The target is small ribosomal subunit protein uS10: MAGQKIRIRLKAYDHEAIDASARKIVETVTRTGARVVGPVPLPTEKNVYCVIRSPHKYKDSREHFEMRTHKRLIDILDPTPKTVDALMRIDLPASVDVNIQ

The starting binder is a nanobody: QVQLQESGGGLVQAGGSLRLSCAASGTTSRIRLNGWYRQAPGKERELVAGIWSSGSTYYADSVKSRFTISRDNAKNTVYLQMNSLKPEDTAVYYCAALAQGDSLRIYWGQGTQVTVSS

Predicted complex (target, then binder):
Amino acid sequence: MAGQKIRIRLKAYDHEAIDASARKIVETVTRTGARVVGPVPLPTEKNVYCVIRSPHKYKDSREHFEMRTHKRLIDILDPTPKTVDALMRIDLPASVDVNIQ
Amino acid sequence: QVQLQESGGGLVQAGGSLRLSCAASGTTSRIRLNGWYRQAPGKERELVAGIWSSGSTYYADSVKSRFTISRDNAKNTVYLQMNSLKPEDTAVYYCAALAQGDSLRIYWGQGTQVTVSS
């Protein structure tokens, strides 16, 4: 009973992909009878990149690109044998980075 | 990509012991969960034991106290120590890893036969 928890951290640049993956995890786990907390959004990471569009353009012709890393946290409480098997068999797209603790 | 190679299967008398090994190669830092599955003739493949990167373990009820999963991170190898074997443990045993390659997905070894004679 005490202390059986699986913590899943998701990261993605694509907001729709991370939410779809989070839903898939929650639905899969819930079918196995385990209790789920989340998905909880974590602070979004933002990176700004400066690139020159053309190397032959004058130097005042620059573009800025913003990359946002969306993050979600999912806790699975009291996982059952079916829960662990379902997680082992899950398939998530490459655009979503997954860490399981 | 992760590649898994099992060893240690064989024929053993009831009450005996075997130790299965699963050597992982490739992008082993991307493995999130390791597990052992088994499939007896005419039955579905079932999860027998699992181990998280944290070291926490899981066992199916049918093998609790008899089987022990462990991991040697230096060798990228996962073990299944099987004690007090019974004829119903007869199956092909598969090593599995849930790993982040291109996508997050399960990777399988080829399987190793364990036969427990009465």
């Amino acid at each position: 009973m005490a202390g059986q928890k699986i913590r899943i951290r998701l990261k993605a640049y694509d907001h729709e992909a991370i939410d779809a993956s989070a839903r898939k995890i929650v639905e899969t786990v819930t079918r196995t009878g385990a209790r789920v907390v989340g998905p909880v959004p974590l602070p979004t990471e933002k990176n700004v990149y400066c690139v020159i569009r053309s190397p032959h353009k004058y130097k005042d012709s620059r573009e800025h690109f913003e990359m946002r890393t969306h993050k979600r946290l999912i806790d699975i409480l009291d996982p059952t044998p079916k829960t662990v098997d379902a997680l082992m068999r899950i398939d998530l797209p490459a655009s979503v980075d997954v860490n399981i603790q | 990509q992760v590649q898994l190679q099992e060893s240690g299967g064989g024929l053993v008398q009831a009450g005996g012991s075997l130790r299965l090994s699963c050597a992982a190669s490739g992008t082993t830092s991307r493995i999130r969960l390791n597990g052992w599955y088994r499939q007896a003739p005419g039955k579905e493949r079932e999860l027998v034991a699992g181990i998280w990167s944290s070291g926490s373990t899981y066992y199916a009820d049918s093998v609790k106290s008899r089987f022990t999963i462990s991991r040697d991170n230096a060798k990228n190898t996962v073990y299944l120590q099987m004690n007090s074997l019974k004829p119903e443990d007869t199956a092909v045993y598969y090593c599995a890893a849930l790993a982040q390659g291109d996508s997050l997905r399960i990777y399988w070894g080829q399987g190793t036969q364990v036969t427990v004679s009465s």

Numbering runs sequentially along each chain, without an antibody scheme. The site on the target spans a helix bearing Val84, Asp85 and Met88, a loop through Leu92 and Pro93, and a strand from Asp97 to Gln101, with Ile6 on another strand. All three binder CDRs reach it, as do framework residues Tyr37 and Leu47. Every structure and outcome here is a prediction, with no measured affinity behind it.

## Position 98

Suppose the starting sequence acquires L98I in CDR3: which way does binding move? Sharply downward, by prediction. Binder Leu98 rests against Met88 on the target helix, while the isoleucine variant cannot be placed reliably. The two residues are the same size, so branching closer to the backbone probably spoils the fit.

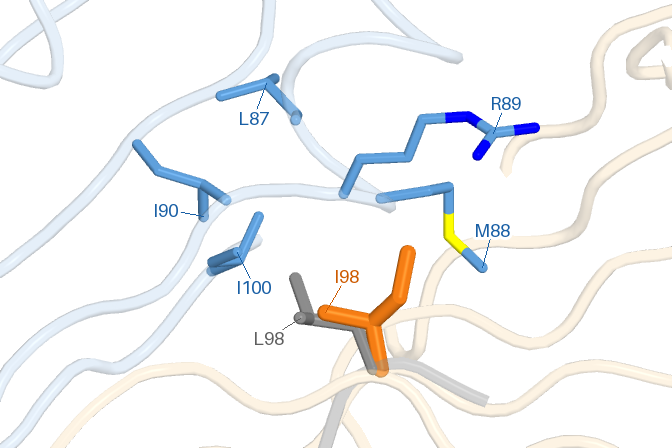
L98I, laid onto the earlier pose near target Met88, with the old side chain gray, the new one orange and target residues blue. Throughout, dashed lines are the polar contacts of just the one model drawn; some don't hold up in repeat predictions, and the text doesn't count them.

## Position 32

Would R32V in CDR1 be a step backward? Yes, predicted binding worsens. Binder Arg32 hydrogen-bonds to the backbone of target Val98 and leans on target Ile100; valine keeps only the latter contact. Small gains elsewhere in the binder do not compensate, and valine may be too short to cover this strand.

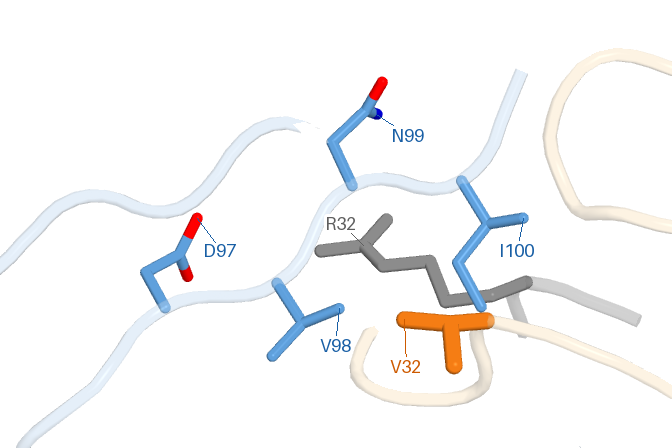
R32V beside target Val98 and Ile100.

## Position 53

Is the S53V variant a poorer binder than the parent sequence? No, it is computed to be about equivalent. Ser53 in CDR2 only grazes target Ile100, and valine makes no lasting contact, suggesting a peripheral position. The parent sequence stays.

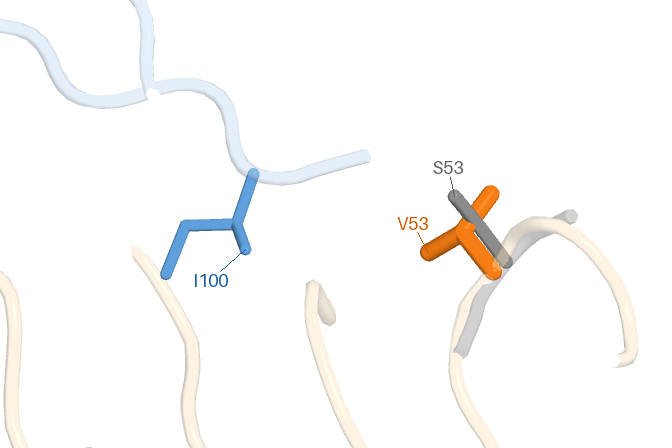
S53V near target Ile100.

## Position 100

If the Q100E variant were made, would it lose grip? Yes, its modelled grip loosens greatly. Gln100 in CDR3 hydrogen-bonds to the backbone of target Val96 and Val98, whereas glutamate yields no dependable pose. It lacks the amide's hydrogen-bond donor and brings negative charge near target Asp97, either of which could be responsible.

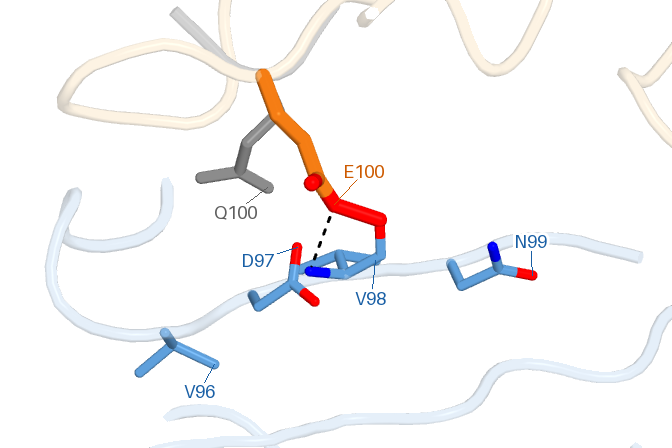
Q100E beside target Val96, Asp97 and Val98.

## A methyl group at 98

Does L98A raise, lower or preserve binding? It lowers predicted binding steeply. Alanine removes most of the side chain that meets target Met88, and no convincing complex emerges. Together with the isoleucine variant, this suggests that both leucine's reach and its shape matter.

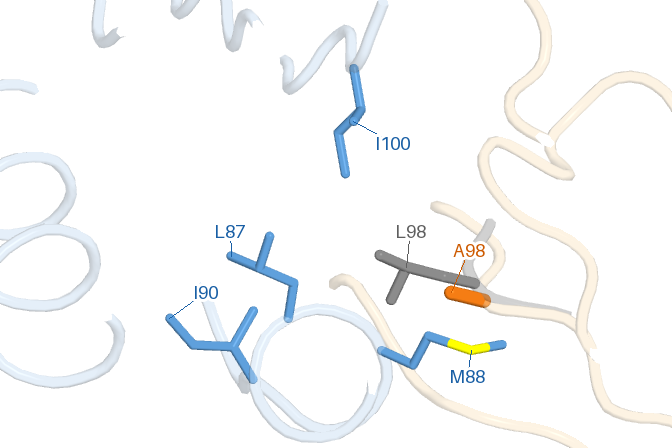
L98A near target Leu87 and Met88.

## Positions 33 and 58

Which binds more strongly, the parent sequence or a variant with L33I and Y58W? The variant, by prediction. In CDR1, Ile33 keeps leucine's contact with target Met88 and adds target Ile100. In CDR2, Trp58 covers target Pro81 and Val84 as tyrosine does. Broader nonpolar coverage may help, though neither swap can be credited alone. Both carry forward into the new parent sequence.

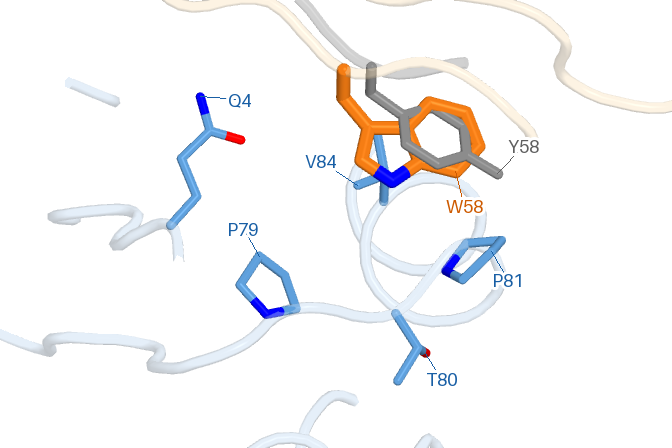
Y58W beside target Pro81 and Val84.

## Position 104

Where does binding go if the parent sequence takes on L104Y in CDR3? Far downward, in the model. Like leucine, tyrosine pairs its backbone with target Leu92 and touches that residue and target Val98. However, binder Arg30 loses a salt bridge to target Asp97, and binder Ser103 leaves target Pro93. The larger ring may be displacing its neighbors.

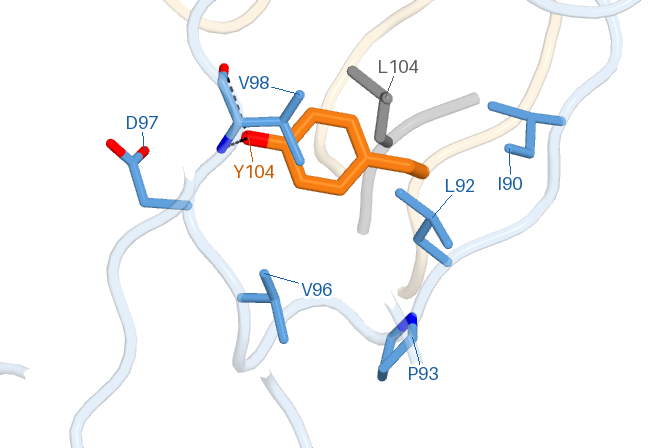
L104Y between target Leu92 and Val98.

## Positions 32 and 58

Would R32I with W58Y set this binder back? Yes, predicted binding is far worse. In this parent sequence, binder Arg32 forms a salt bridge with target Asp97 as well as its bond to target Val98; isoleucine loses both and retains target Ile100. Binder Tyr58 keeps target Val84 but trades Pro81 for Met1. Binder Ile33 and Ser103 also lose contacts, and the cost cannot be divided between the swaps.

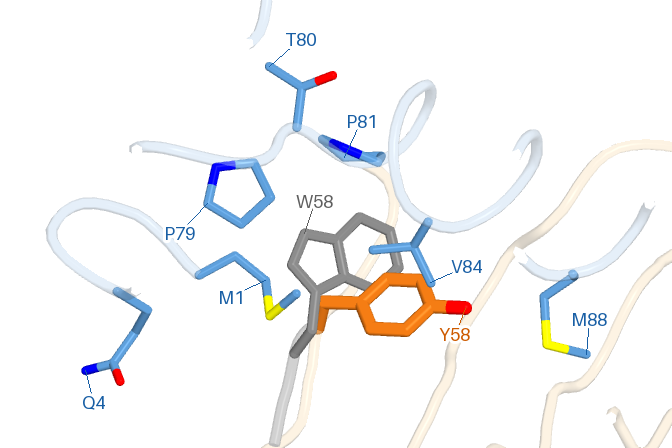
W58Y among target Met1, Pro81 and Val84.

## Positions 32 and 106

Is a variant with R32I and I106Q the poorer binder? Yes, it is expected to be weaker. Binder Ile32 touches target Val98 and Ile100 without arginine's polar bonds. In CDR3, Gln106 exchanges isoleucine's nonpolar contact with target Met88 for a hydrogen bond to its backbone and a contact with target Arg89. Binder Tyr37 slips off that methionine too, so thinner coverage there may contribute, though neither swap is isolated.

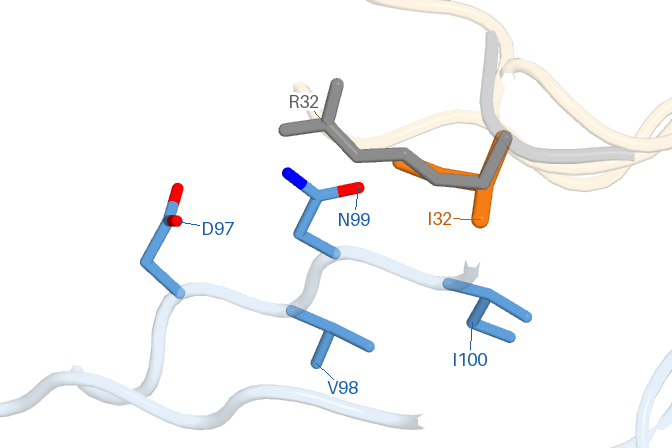
R32I beside target Asp97, Val98 and Ile100.

## Position 103

Would S103W loosen the nanobody's hold? Yes, and by a wide predicted margin. Ser103 in CDR3 sits against target Pro93, but with tryptophan the binder finds no trustworthy placement. A broad, rigid ring is probably hard to accommodate beside this target loop.

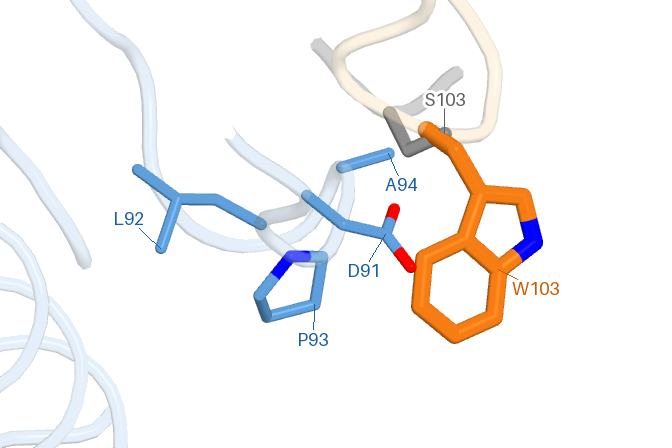
S103W beside target Asp91 and Pro93.

## Positions 102 and 103

Do D102M and S103M together raise, lower or preserve binding? They lower it, according to the calculation. Binder Asp102 merely brushes target Ala94, while Met102 forms a backbone hydrogen bond with it. Binder Met103 extends serine's contact with target Pro93 to Asp91 and Leu92. These added contacts leave the decline unexplained.

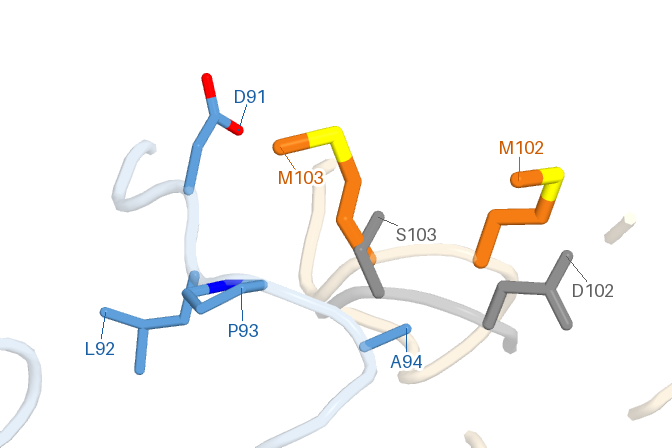
D102M and S103M along the target loop from Asp91 to Ala94.

## Positions 98 and 104

Which holds the target better, the parent sequence or a variant with L98I and L104S? The parent sequence is predicted to be far stronger. Its two leucines cover target Met88, Leu92 and Val98, while the variant has no reliable pose. Serine removes nonpolar bulk, but L98I alone is already very damaging in the starting sequence, so serine's share is unknown.

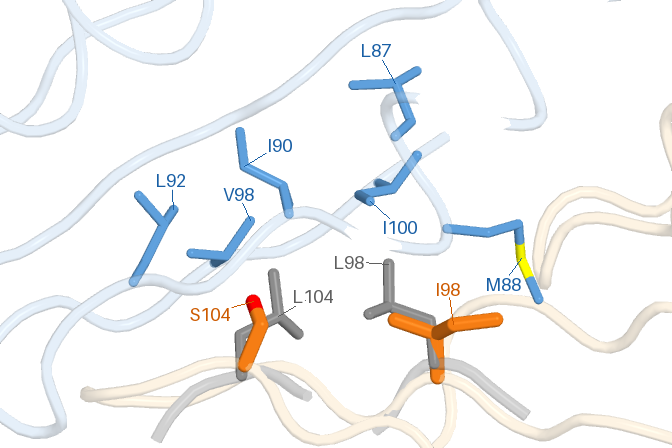
L98I and L104S, laid onto the earlier pose near target Met88, Leu92 and Val98.

## Position 102

Which way does D102S move binding? Steeply downward, as modelled. Binder Asp102 hardly meets target Ala94, and serine makes no persistent contact. Yet binder Arg30 loses its salt bridge to target Asp97, and binder Arg32 leaves target Ile100. Aspartate may help organize the binder's loops, which would also fit the decline when methionine replaces it in the double swap.

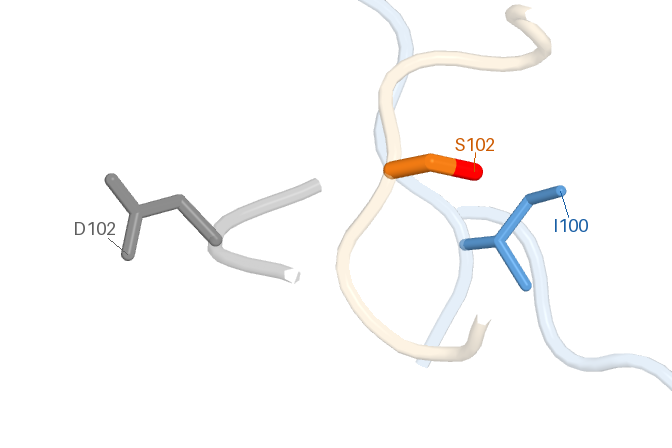
D102S, with the old binder laid onto the new pose and target Ile100 drawn.

## A ring at 32

Would R32F be a step backward? No, it is a predicted step forward. Phenylalanine gives up arginine's bonds to target Asp97 and Val98 but lies across target Val98, Asn99 and Ile100, while binder Arg30 picks up a hydrogen bond to the Val98 backbone. This comes despite binder Ile33 leaving target Ile100 and binder Gln100 losing its bond to target Val96. A broad ring apparently covers the strand in a way that valine and isoleucine cannot. R32F joins the parent sequence.

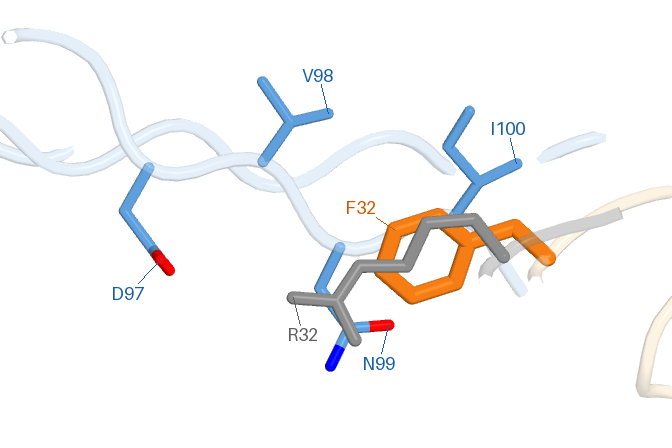
R32F along target Val98, Asn99 and Ile100.

## Position 52

Is the W52L variant a weaker binder than the parent sequence? No, it is computed to be far stronger. Trp52 in CDR2 touches target Ile6 and Gln101 and hydrogen-bonds to the latter's backbone; leucine keeps only a contact with Gln101. Meanwhile, binder Thr57 gains a hydrogen bond from its backbone to target Gln4, and binder Trp58 gains one to the backbone of target Pro79. The smaller side chain plausibly lets CDR2 settle closer. W52L carries forward.

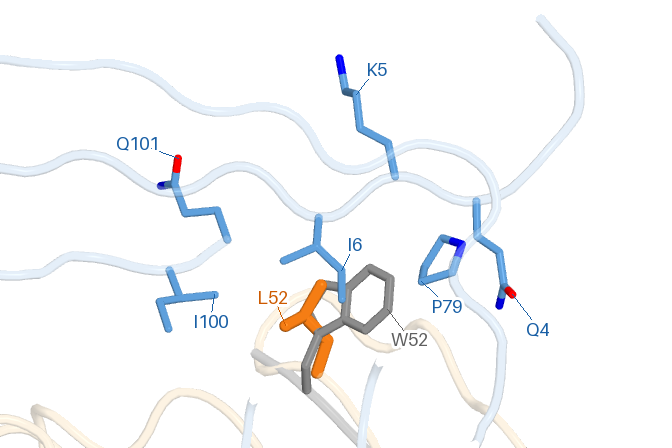
W52L among target Gln4, Ile6, Pro79 and Gln101.

## Position 56

If the S56D variant were made, would its grip slacken? No, the predicted grip stays about the same. Ser56 in CDR2 skims target Gln4, and aspartate skims target Lys5 as well. The opposite charges form no salt bridge, perhaps because they meet too loosely. The parent sequence is unchanged.

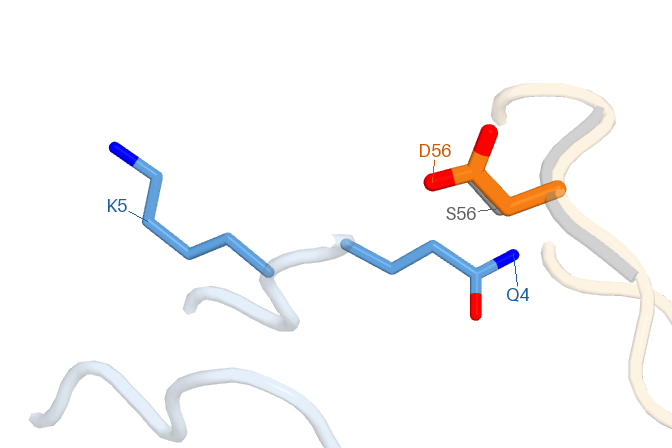
S56D near target Gln4 and Lys5.

## A charge at 103

Does S103K raise, lower or preserve binding? It roughly preserves predicted binding. Binder Ser103 touches target Pro93 and Ala94; lysine keeps Ala94 and forms a salt bridge with target Asp91. However, binder Leu104 loses both its backbone bond and its side-chain contact with target Leu92. Gain and loss seem to cancel, and the swap is not kept.

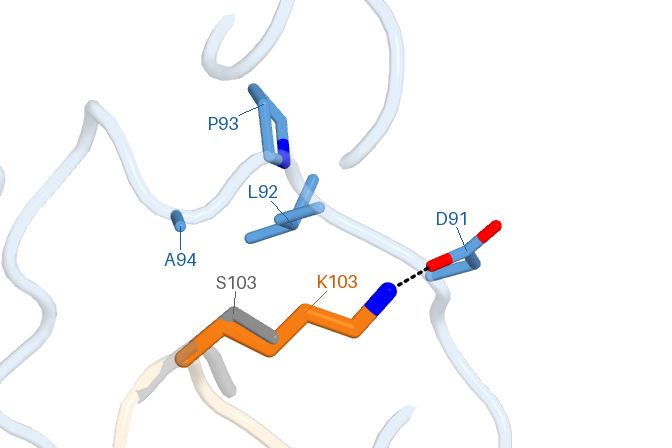
S103K beside target Asp91, Pro93 and Ala94.

## What the target asks of a binder

The best design carries R32F, L33I, W52L and Y58W, and is predicted to bind far better than the start: QVQLQESGGGLVQAGGSLRLSCAASGTTSRIFINGWYRQAPGKERELVAGILSSGSTWYADSVKSRFTISRDNAKNTVYLQMNSLKPEDTAVYYCAALAQGDSLRIYWGQGTQVTVSS

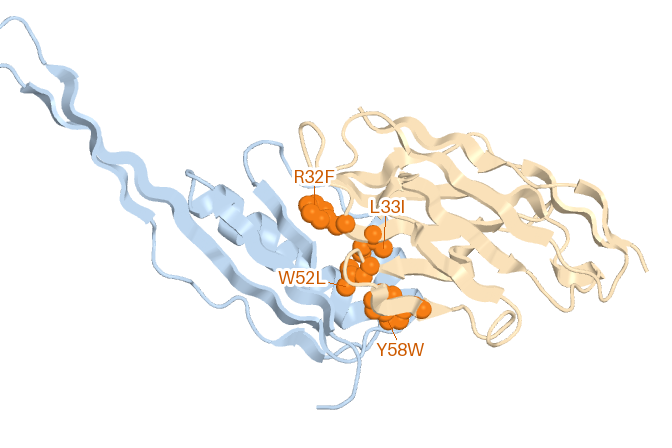
The final complex, with the target pale blue, the binder pale orange and side chains that differ from the start as orange spheres.

The predictions favor a close nonpolar fit around target Met88, supplied by binder Ile33, Tyr37, Leu98 and Ile106, with leucine clearly preferred to isoleucine or alanine at 98. Binder Leu104 fits against target Leu92 and Val98 and pairs its backbone with Leu92.

Along the target strand, they favor an aromatic ring at binder position 32, with Arg30 and the neutral amide of Gln100 bonding to the backbone of target Val98, and Arg30 also pairing with target Asp97. In CDR2, they favor leucine over tryptophan at 52, alongside a Trp58 that reaches target Gln4, Ile6, Pro79 and Val84. Binder positions 53 and 56 tolerate the swaps tried, without gain.

They argue against short branched side chains at binder position 32, glutamate at 100, tryptophan at 103, tyrosine at 104, and replacing Asp102 despite its slight contact. An added contact or salt bridge is no guarantee of better predicted binding, so judge each swap by what happens to its neighbors too.